# Tuning a minibinder against a Clostridium colicin immunity protein

The target was a colicin immunity protein from Clostridium, possibly a single domain of it.

Target sequence: MNNKLSREELIDLVNIIMNSGVDSKTGKEYTDSEVIRMVQIFESNITSPDGSDLIFYPDLCGLKIDASAEEIVDAGLNYKAGENN

Starting binder sequence: MTEQEIIERLEELLAELSVLLKQVIAAVEAGDSGRARALSAQFDRVADEYGRNLRKLESKEAYKDFLILGDMVISEHRRVVARAEAAERAAQ

Predicted complex (target, then binder):
Amino acid sequence: MNNKLSREELIDLVNIIMNSGVDSKTGKEYTDSEVIRMVQIFESNITSPDGSDLIFYPDLCGLKIDASAEEIVDAGLNYKAGENN
Amino acid sequence: MTEQEIIERLEELLAELSVLLKQVIAAVEAGDSGRARALSAQFDRVADEYGRNLRKLESKEAYKDFLILGDMVISEHRRVVARAEAAERAAQ
């Protein structure tokens, strides 16, 4: 299965994870196993060493606690080694 | 406790956390800050027990699964509480 997702697909994934496994646009509820897999897919698509902490604990990753899915995904995709002073 | 008993306890605690989270959200939406704070304190006590049971797991795969599932509900609770506290400060 192809693990590379677009920015928009990653944003959708993070929104589902942040909403307890429920897609707010469709109302679809994902199982625990499916959500665990979504977290793994997110981690495989980003370069940040923070991984899923960007989603669950953004305030520990230099974001605000109320960071949006977009801000989380952008932080994960735009990580540049050596800028972590 | 056996590994299976720990897993069963984690499943019970996760279900309790899910119910408590919904109750916290409902209390916040109703403007019942006293109830929201009491339920959040109860959430935190159950989450502490969840963490204690989680660190007893020997299976790395089970540990990772329950870590993610716990992080989902605990992080949502953290966001709900932070948003409610910010709204209270803004209203004062």

All structures and effects on binding described here came from computational prediction, not from laboratory measurement.

## Step 1: D65M/L69A

Both substitutions fell in the binder's third helix, where D65 rested on target I36, and L69 on target D32 and I36. The prediction for D65M/L69A: a much worse binder than the starting design, which remained the running best.

M65 only grazed I36, and A69 made no lasting contact. The binder shifted, its E76 losing a hydrogen bond to target S20 and its R79 parting from target M18. Shortening the leucine may have removed a support for the helix, although neither substitution was tested alone.

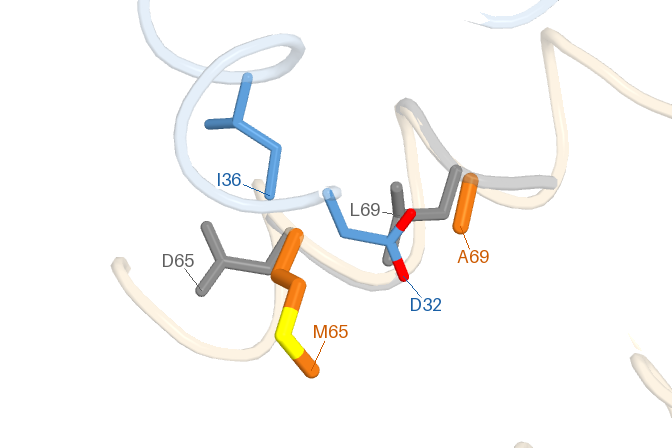
D65M/L69A near target D32 and I36, with old side chains in gray, new ones in orange and target residues in blue. These views use one predicted model apiece and draw its polar contacts as dashes; the discussion ignores those that don't recur across predictions.

## Step 2: D71E/E76P

Farther along that helix, binder D71 lay against target F56 and Y57 and hydrogen-bonded to Y57, while E76 hydrogen-bonded to target S20. Predicted engagement of the target by the D71E/E76P variant waned.

E71 still touched both rings, but it lost the hydrogen bond and brought its negative charge near target D53. P76 scarcely reached S20. Charge repulsion, the missing bonds and proline's tendency to disrupt helices could all have contributed, outweighing small gains at binder M72 and S75.

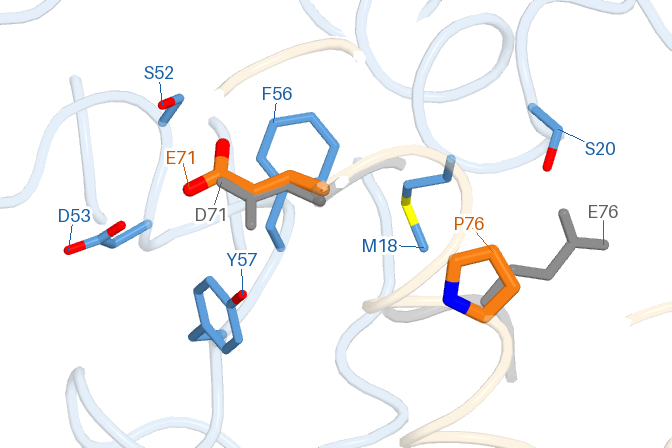
D71E/E76P with target S20, D53, F56 and Y57.

## Step 3: L69K/E76K

Lysines replaced binder L69, which touched target D32 and I36, and E76, the partner of target S20. Per the model, L69K/E76K probably impaired recognition of the target.

K69 kept the leucine's contacts, but K76 merely brushed S20. Elsewhere, binder R79 lost target M18, R78 lost target I65, and D71 came near the like-charged target D53. Losing the S20 hydrogen bond may have loosened this end of the helix, though K69 could have shared the blame.

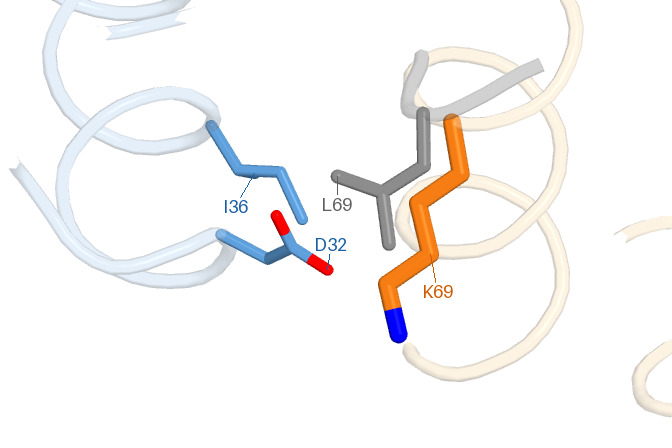
L69K beside target D32 and I36.

## Step 4: E12S/S75N

Binder E12, in the first helix, had no stable contact with the target, whereas S75, in the third, sat against target F56. With E12S/S75N introduced, binding was predicted to weaken sharply.

S12 likewise made no contact. N75 stayed on F56 and even added a hydrogen bond to its backbone, so the contacts did not explain the loss. One possibility was that position 75 had little room for anything larger than serine.

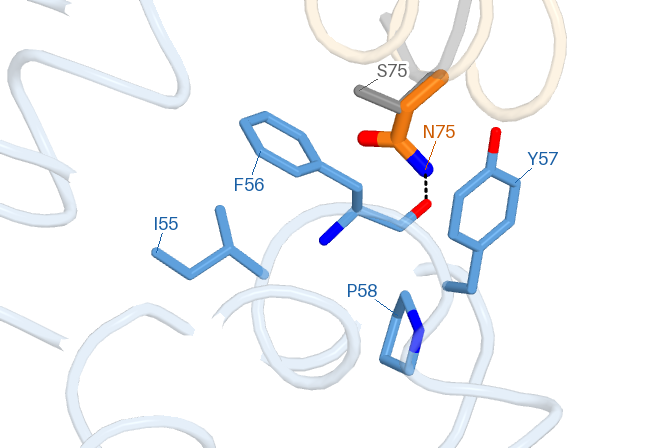
S75N with target I55, F56, Y57 and P58.

## Step 5: R78W

In the binder's third helix, R78 lay along target Y57 and I65 and formed a salt bridge with target D59. R78W, as modelled: a far worse binder.

The variant could not be placed reliably on the target, so its contacts were unknown. Arginine offers both a flexible stalk for packing and a charged tip. The rigid, neutral tryptophan could not supply the salt bridge and may also have fitted poorly.

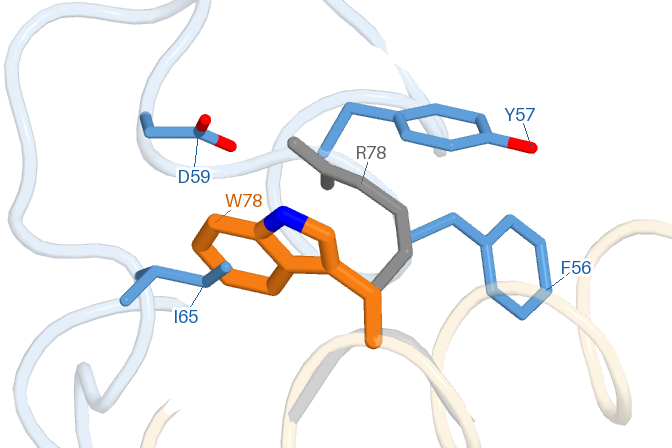
R78W overlaid on the earlier design's pose, with target F56, Y57, D59 and I65.

## Step 6: D65L

This step changed only binder D65, which touched target I36. Computed engagement of the target by the D65L variant declined.

L65 also packed against I36, while the distant binder R79 lost its packing on target M18. Leucine might have seemed the natural partner for an isoleucine, but it gained no new contact. The local contacts left the preference for aspartate unexplained.

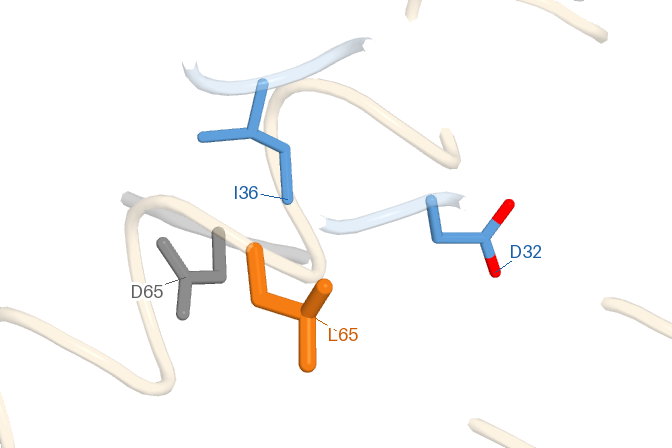
D65L beside target D32 and I36.

## Step 7: D71W/S75M

Larger, hydrophobic side chains replaced two binder residues that touched target F56: S75, and D71, which also packed against and hydrogen-bonded to target Y57. According to the model, D71W/S75M probably impaired recognition severely.

No trustworthy bound arrangement emerged. The extra bulk may have kept the helix from settling against the target's two aromatic rings, but the step could not apportion the damage between the substitutions.

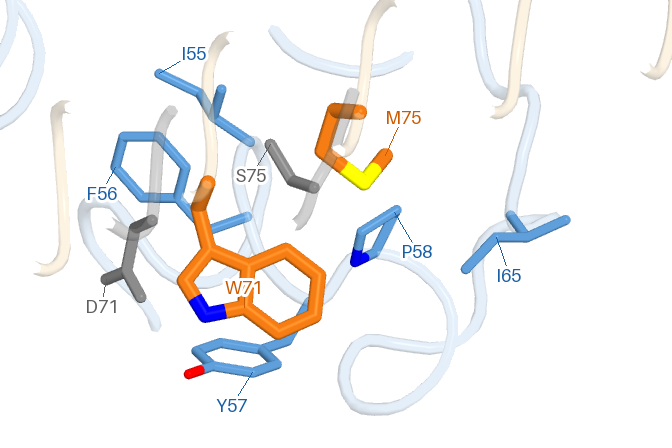
D71W/S75M with target I55, F56, Y57, P58 and I65.

## Step 8: D65S/S75K

Binder D65, next to target I36, was shortened, and S75, next to target F56, was lengthened. Once D65S/S75K was introduced, binding was expected to become much weaker.

S65 hardly touched I36. K75 remained on F56 and hydrogen-bonded to the backbone of target I55, and binder K64 gained a salt bridge with target E43. However, binder R79 lost both its hydrogen bond and its packing with target M18. As in step 4, crowding at position 75 was a plausible cause, and new polar contacts did not guarantee a better design.

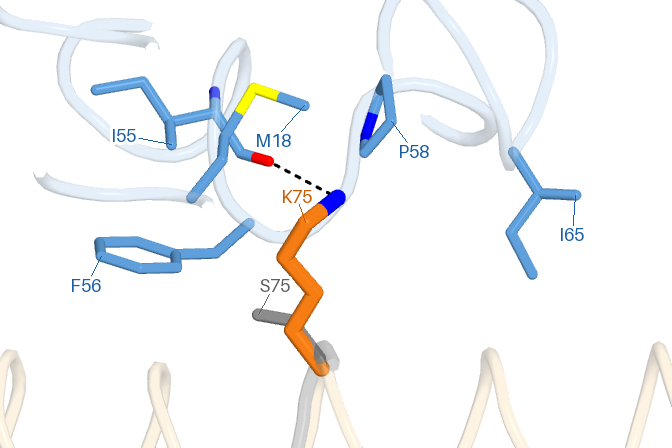
S75K with target M18, I55, F56, P58 and I65.

## Step 9: D71N/M72W

Binder D71, on target F56 and Y57, became its neutral amide counterpart. Its neighbor M72, which lay among target S20, V35 and F56, became tryptophan. The predicted result of D71N/M72W: a better binder, which became the running best.

N71 preserved the packing and the hydrogen bond to Y57. W72 kept the methionine's partners, reached target G21 and D32, and hydrogen-bonded to the backbone of target I17. The indole ring probably filled this site more fully while offering an NH donor that methionine lacks. Asparagine may also have eased repulsion from target D53, so the credit belonged to the pair.

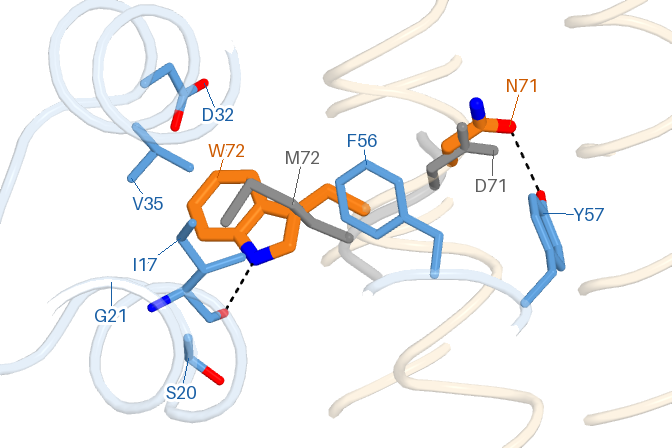
D71N/M72W among target I17, S20, G21, D32, V35, F56 and Y57.

## Step 10: L69Y

With N71 and W72 carried forward, tyrosine replaced binder L69, which rested on target D32 and I36. Modelled engagement of the target by the L69Y variant fell steeply.

The prediction gave no dependable placement for the binder. A long, rigid ring may have been too much for the space that leucine occupied, even though an aromatic residue had been accommodated one helical turn away.

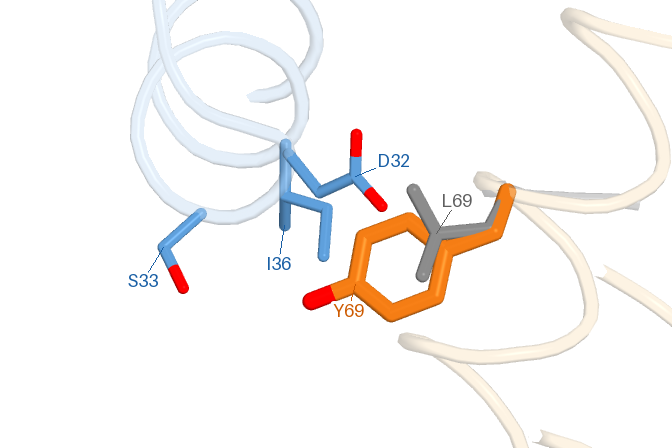
L69Y superimposed on the earlier design's pose, with target D32, S33 and I36.

## Step 11: K22R

Binder K22 sat in the first helix and had no regular partner on the target. Per the model, K22R probably left recognition of the target intact, with no clear gain, and it was not carried forward.

R22 found no partner either. Exchanging one positive side chain for another outside the contact surface presumably changed little that the target could sense.

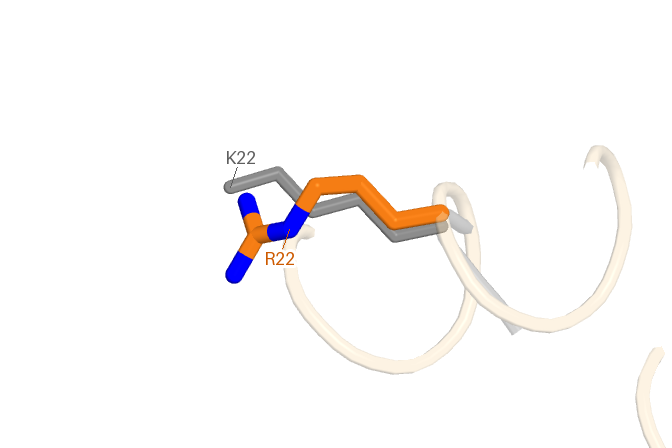
K22R on the binder, with no target residue near enough to be drawn.

## Step 12: I68V/A82D

These positions lay toward opposite ends of the third helix's binding face, with binder I68 against target I36 and V39, and A82 against target I65. Introducing I68V/A82D was predicted to weaken binding greatly.

The binder moved on the target. V68 lost both of the isoleucine's partners and only skimmed target F56, while D82 held no consistent contact. Valine may have been too short for its hydrophobic patch, and a carboxylate was probably a poor neighbor for I65. Either could have caused the shift.

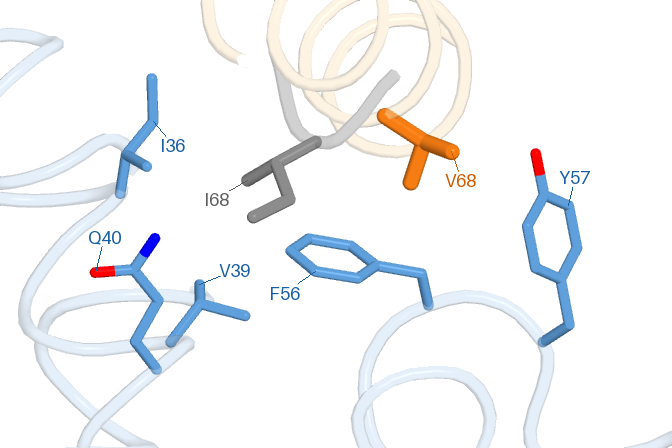
I68V with target I36, V39, Q40, F56 and Y57.

## Step 13: S18K

Binder S18, in the first helix, made no sustained contact with the target. S18K, by prediction: a better binder. It joined D71N/M72W in the running best.

K18 formed a salt bridge with target D32. Binder W72 traded its packing on target G21 and D32 for packing on I17, and binder E76 now packed against target S20. Lysine's length and charge probably let it reach an acidic group that serine could not, bringing another helix into the interface.

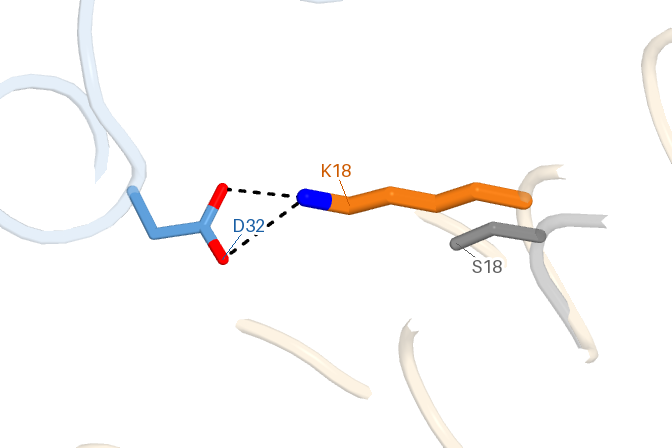
S18K beside target D32.

## Step 14: K18N/R78F

Two positive binder residues were replaced: K18, paired with target D32, and R78, paired with target D59 and lying on Y57 and I65. Predicted engagement of the target by the K18N/R78F variant dropped markedly.

The model could not settle on a convincing complex. Neither new residue could form a salt bridge, which was a likely reason. The result echoed the aromatic substitution in step 5, although here the effects at the two positions could not be separated.

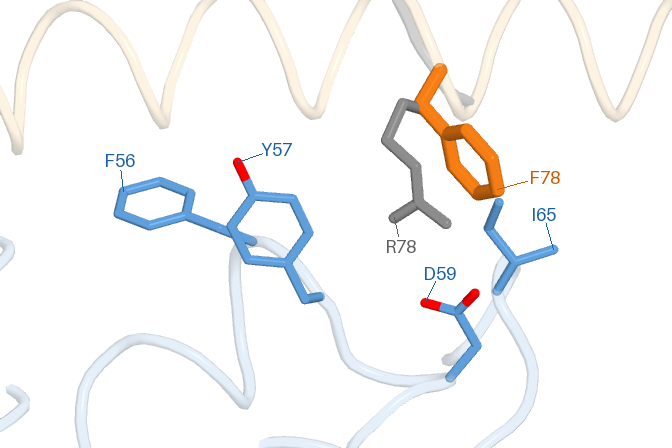
R78F laid over the earlier design's pose, with target F56, Y57, D59 and I65.

## Step 15: R78L/R79L

Leucines replaced binder R78, which contacted target Y57, D59 and I65, and R79, which packed against target M18 and hydrogen-bonded to its backbone. In the model, R78L/R79L probably impaired recognition of the target.

L78 retained only Y57, and L79 touched target I65 and D66 instead of M18. Binder W72, E76 and A82 also lost some packing. The leucines apparently supplied some hydrophobic contact, but not enough to make up for the arginines' salt bridge and hydrogen bond.

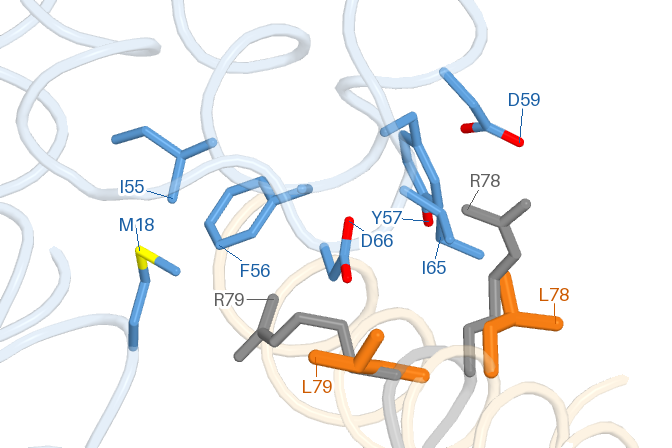
R78L/R79L with target M18, Y57, D59, I65 and D66.

## Step 16: S75M

Methionine was now tried alone in place of binder S75, which sat against target F56. With S75M in the binder, binding was computed to weaken substantially.

M75 touched target I55 as well as F56, and binder I68 and W72 picked up contacts. However, W72 lost its packing on target I17, and R78 its packing on target Y57. This single substitution supported the suspicion from steps 4, 7 and 8 that a larger residue here acted as a wedge, disturbing its neighbors.

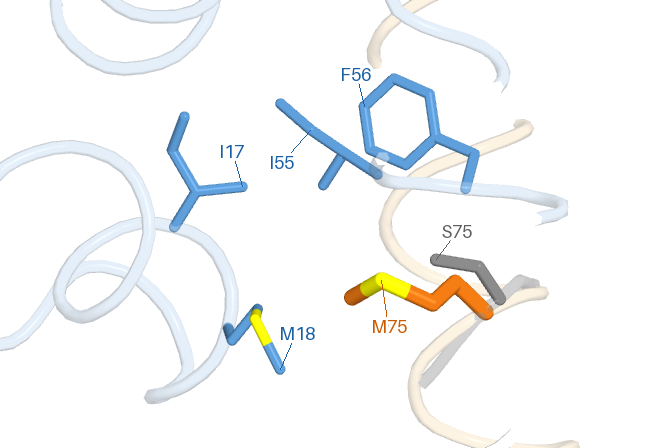
S75M with target I17, M18, I55 and F56.

## Step 17: K18N/L69I

Both binder residues met target D32, K18 through its salt bridge and L69 through packing that extended to target I36. The prediction for K18N/L69I: a much worse binder, leaving the running best unchanged.

N18 lost hold of the target, while I69 kept the leucine's partners. The binder shifted, and its W72, E76 and R79 lost packing on target I17, S20 and M18, respectively. The missing salt bridge probably mattered, and isoleucine's branching near the backbone may also have altered how the helix sat.

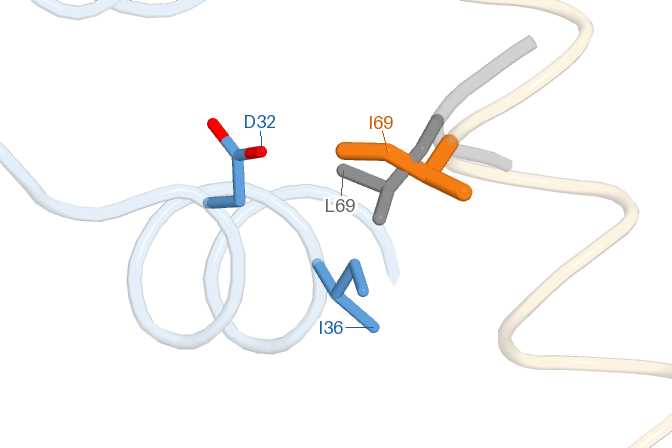
L69I beside target D32 and I36.

## The resulting design and the target's preferences

The best design overall carried S18K/D71N/M72W. It was predicted to bind far better than the starting design, and its interface was modelled with confidence.

Final binder sequence: MTEQEIIERLEELLAELKVLLKQVIAAVEAGDSGRARALSAQFDRVADEYGRNLRKLESKEAYKDFLILGNWVISEHRRVVARAEAAERAAQ

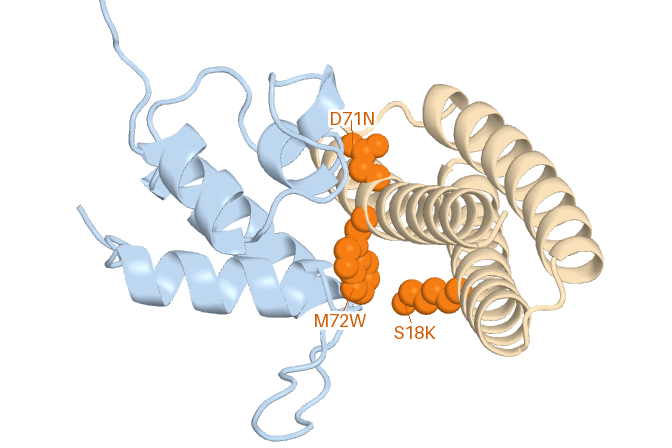
The whole final complex, with the target in pale blue, the binder in pale orange and the side chains of S18K/D71N/M72W as orange spheres.

The predictions favored an interface carried by the binder's third helix. At its center, they preferred the pairing of a neutral hydrogen-bonding N71, against target F56 and Y57, with a large W72 that packed among target I17, S20, V35 and F56 and bonded to the I17 backbone. Binder I68 and L69 supplied aliphatic packing around target I36, and the small S75 and A82 fitted against target F56 and I65, respectively.

Around that core, the predictions favored long, charged side chains with specific partners: binder R78 with target D59, E76 with target S20, R79 with the backbone of target M18, and K18, from the first helix, with target D32.

The clearest things to avoid, each shown by a single substitution, were methionine at binder position 75, tyrosine at 69, tryptophan at 78 and, less severely, leucine at 65. Paired substitutions also argued, with less certainty, against other enlargements at 75, shorter residues at 68 or 69, a longer acid at 71, proline or lysine at 76, an acid at 82, and removing the positive charges at 18, 78 or 79.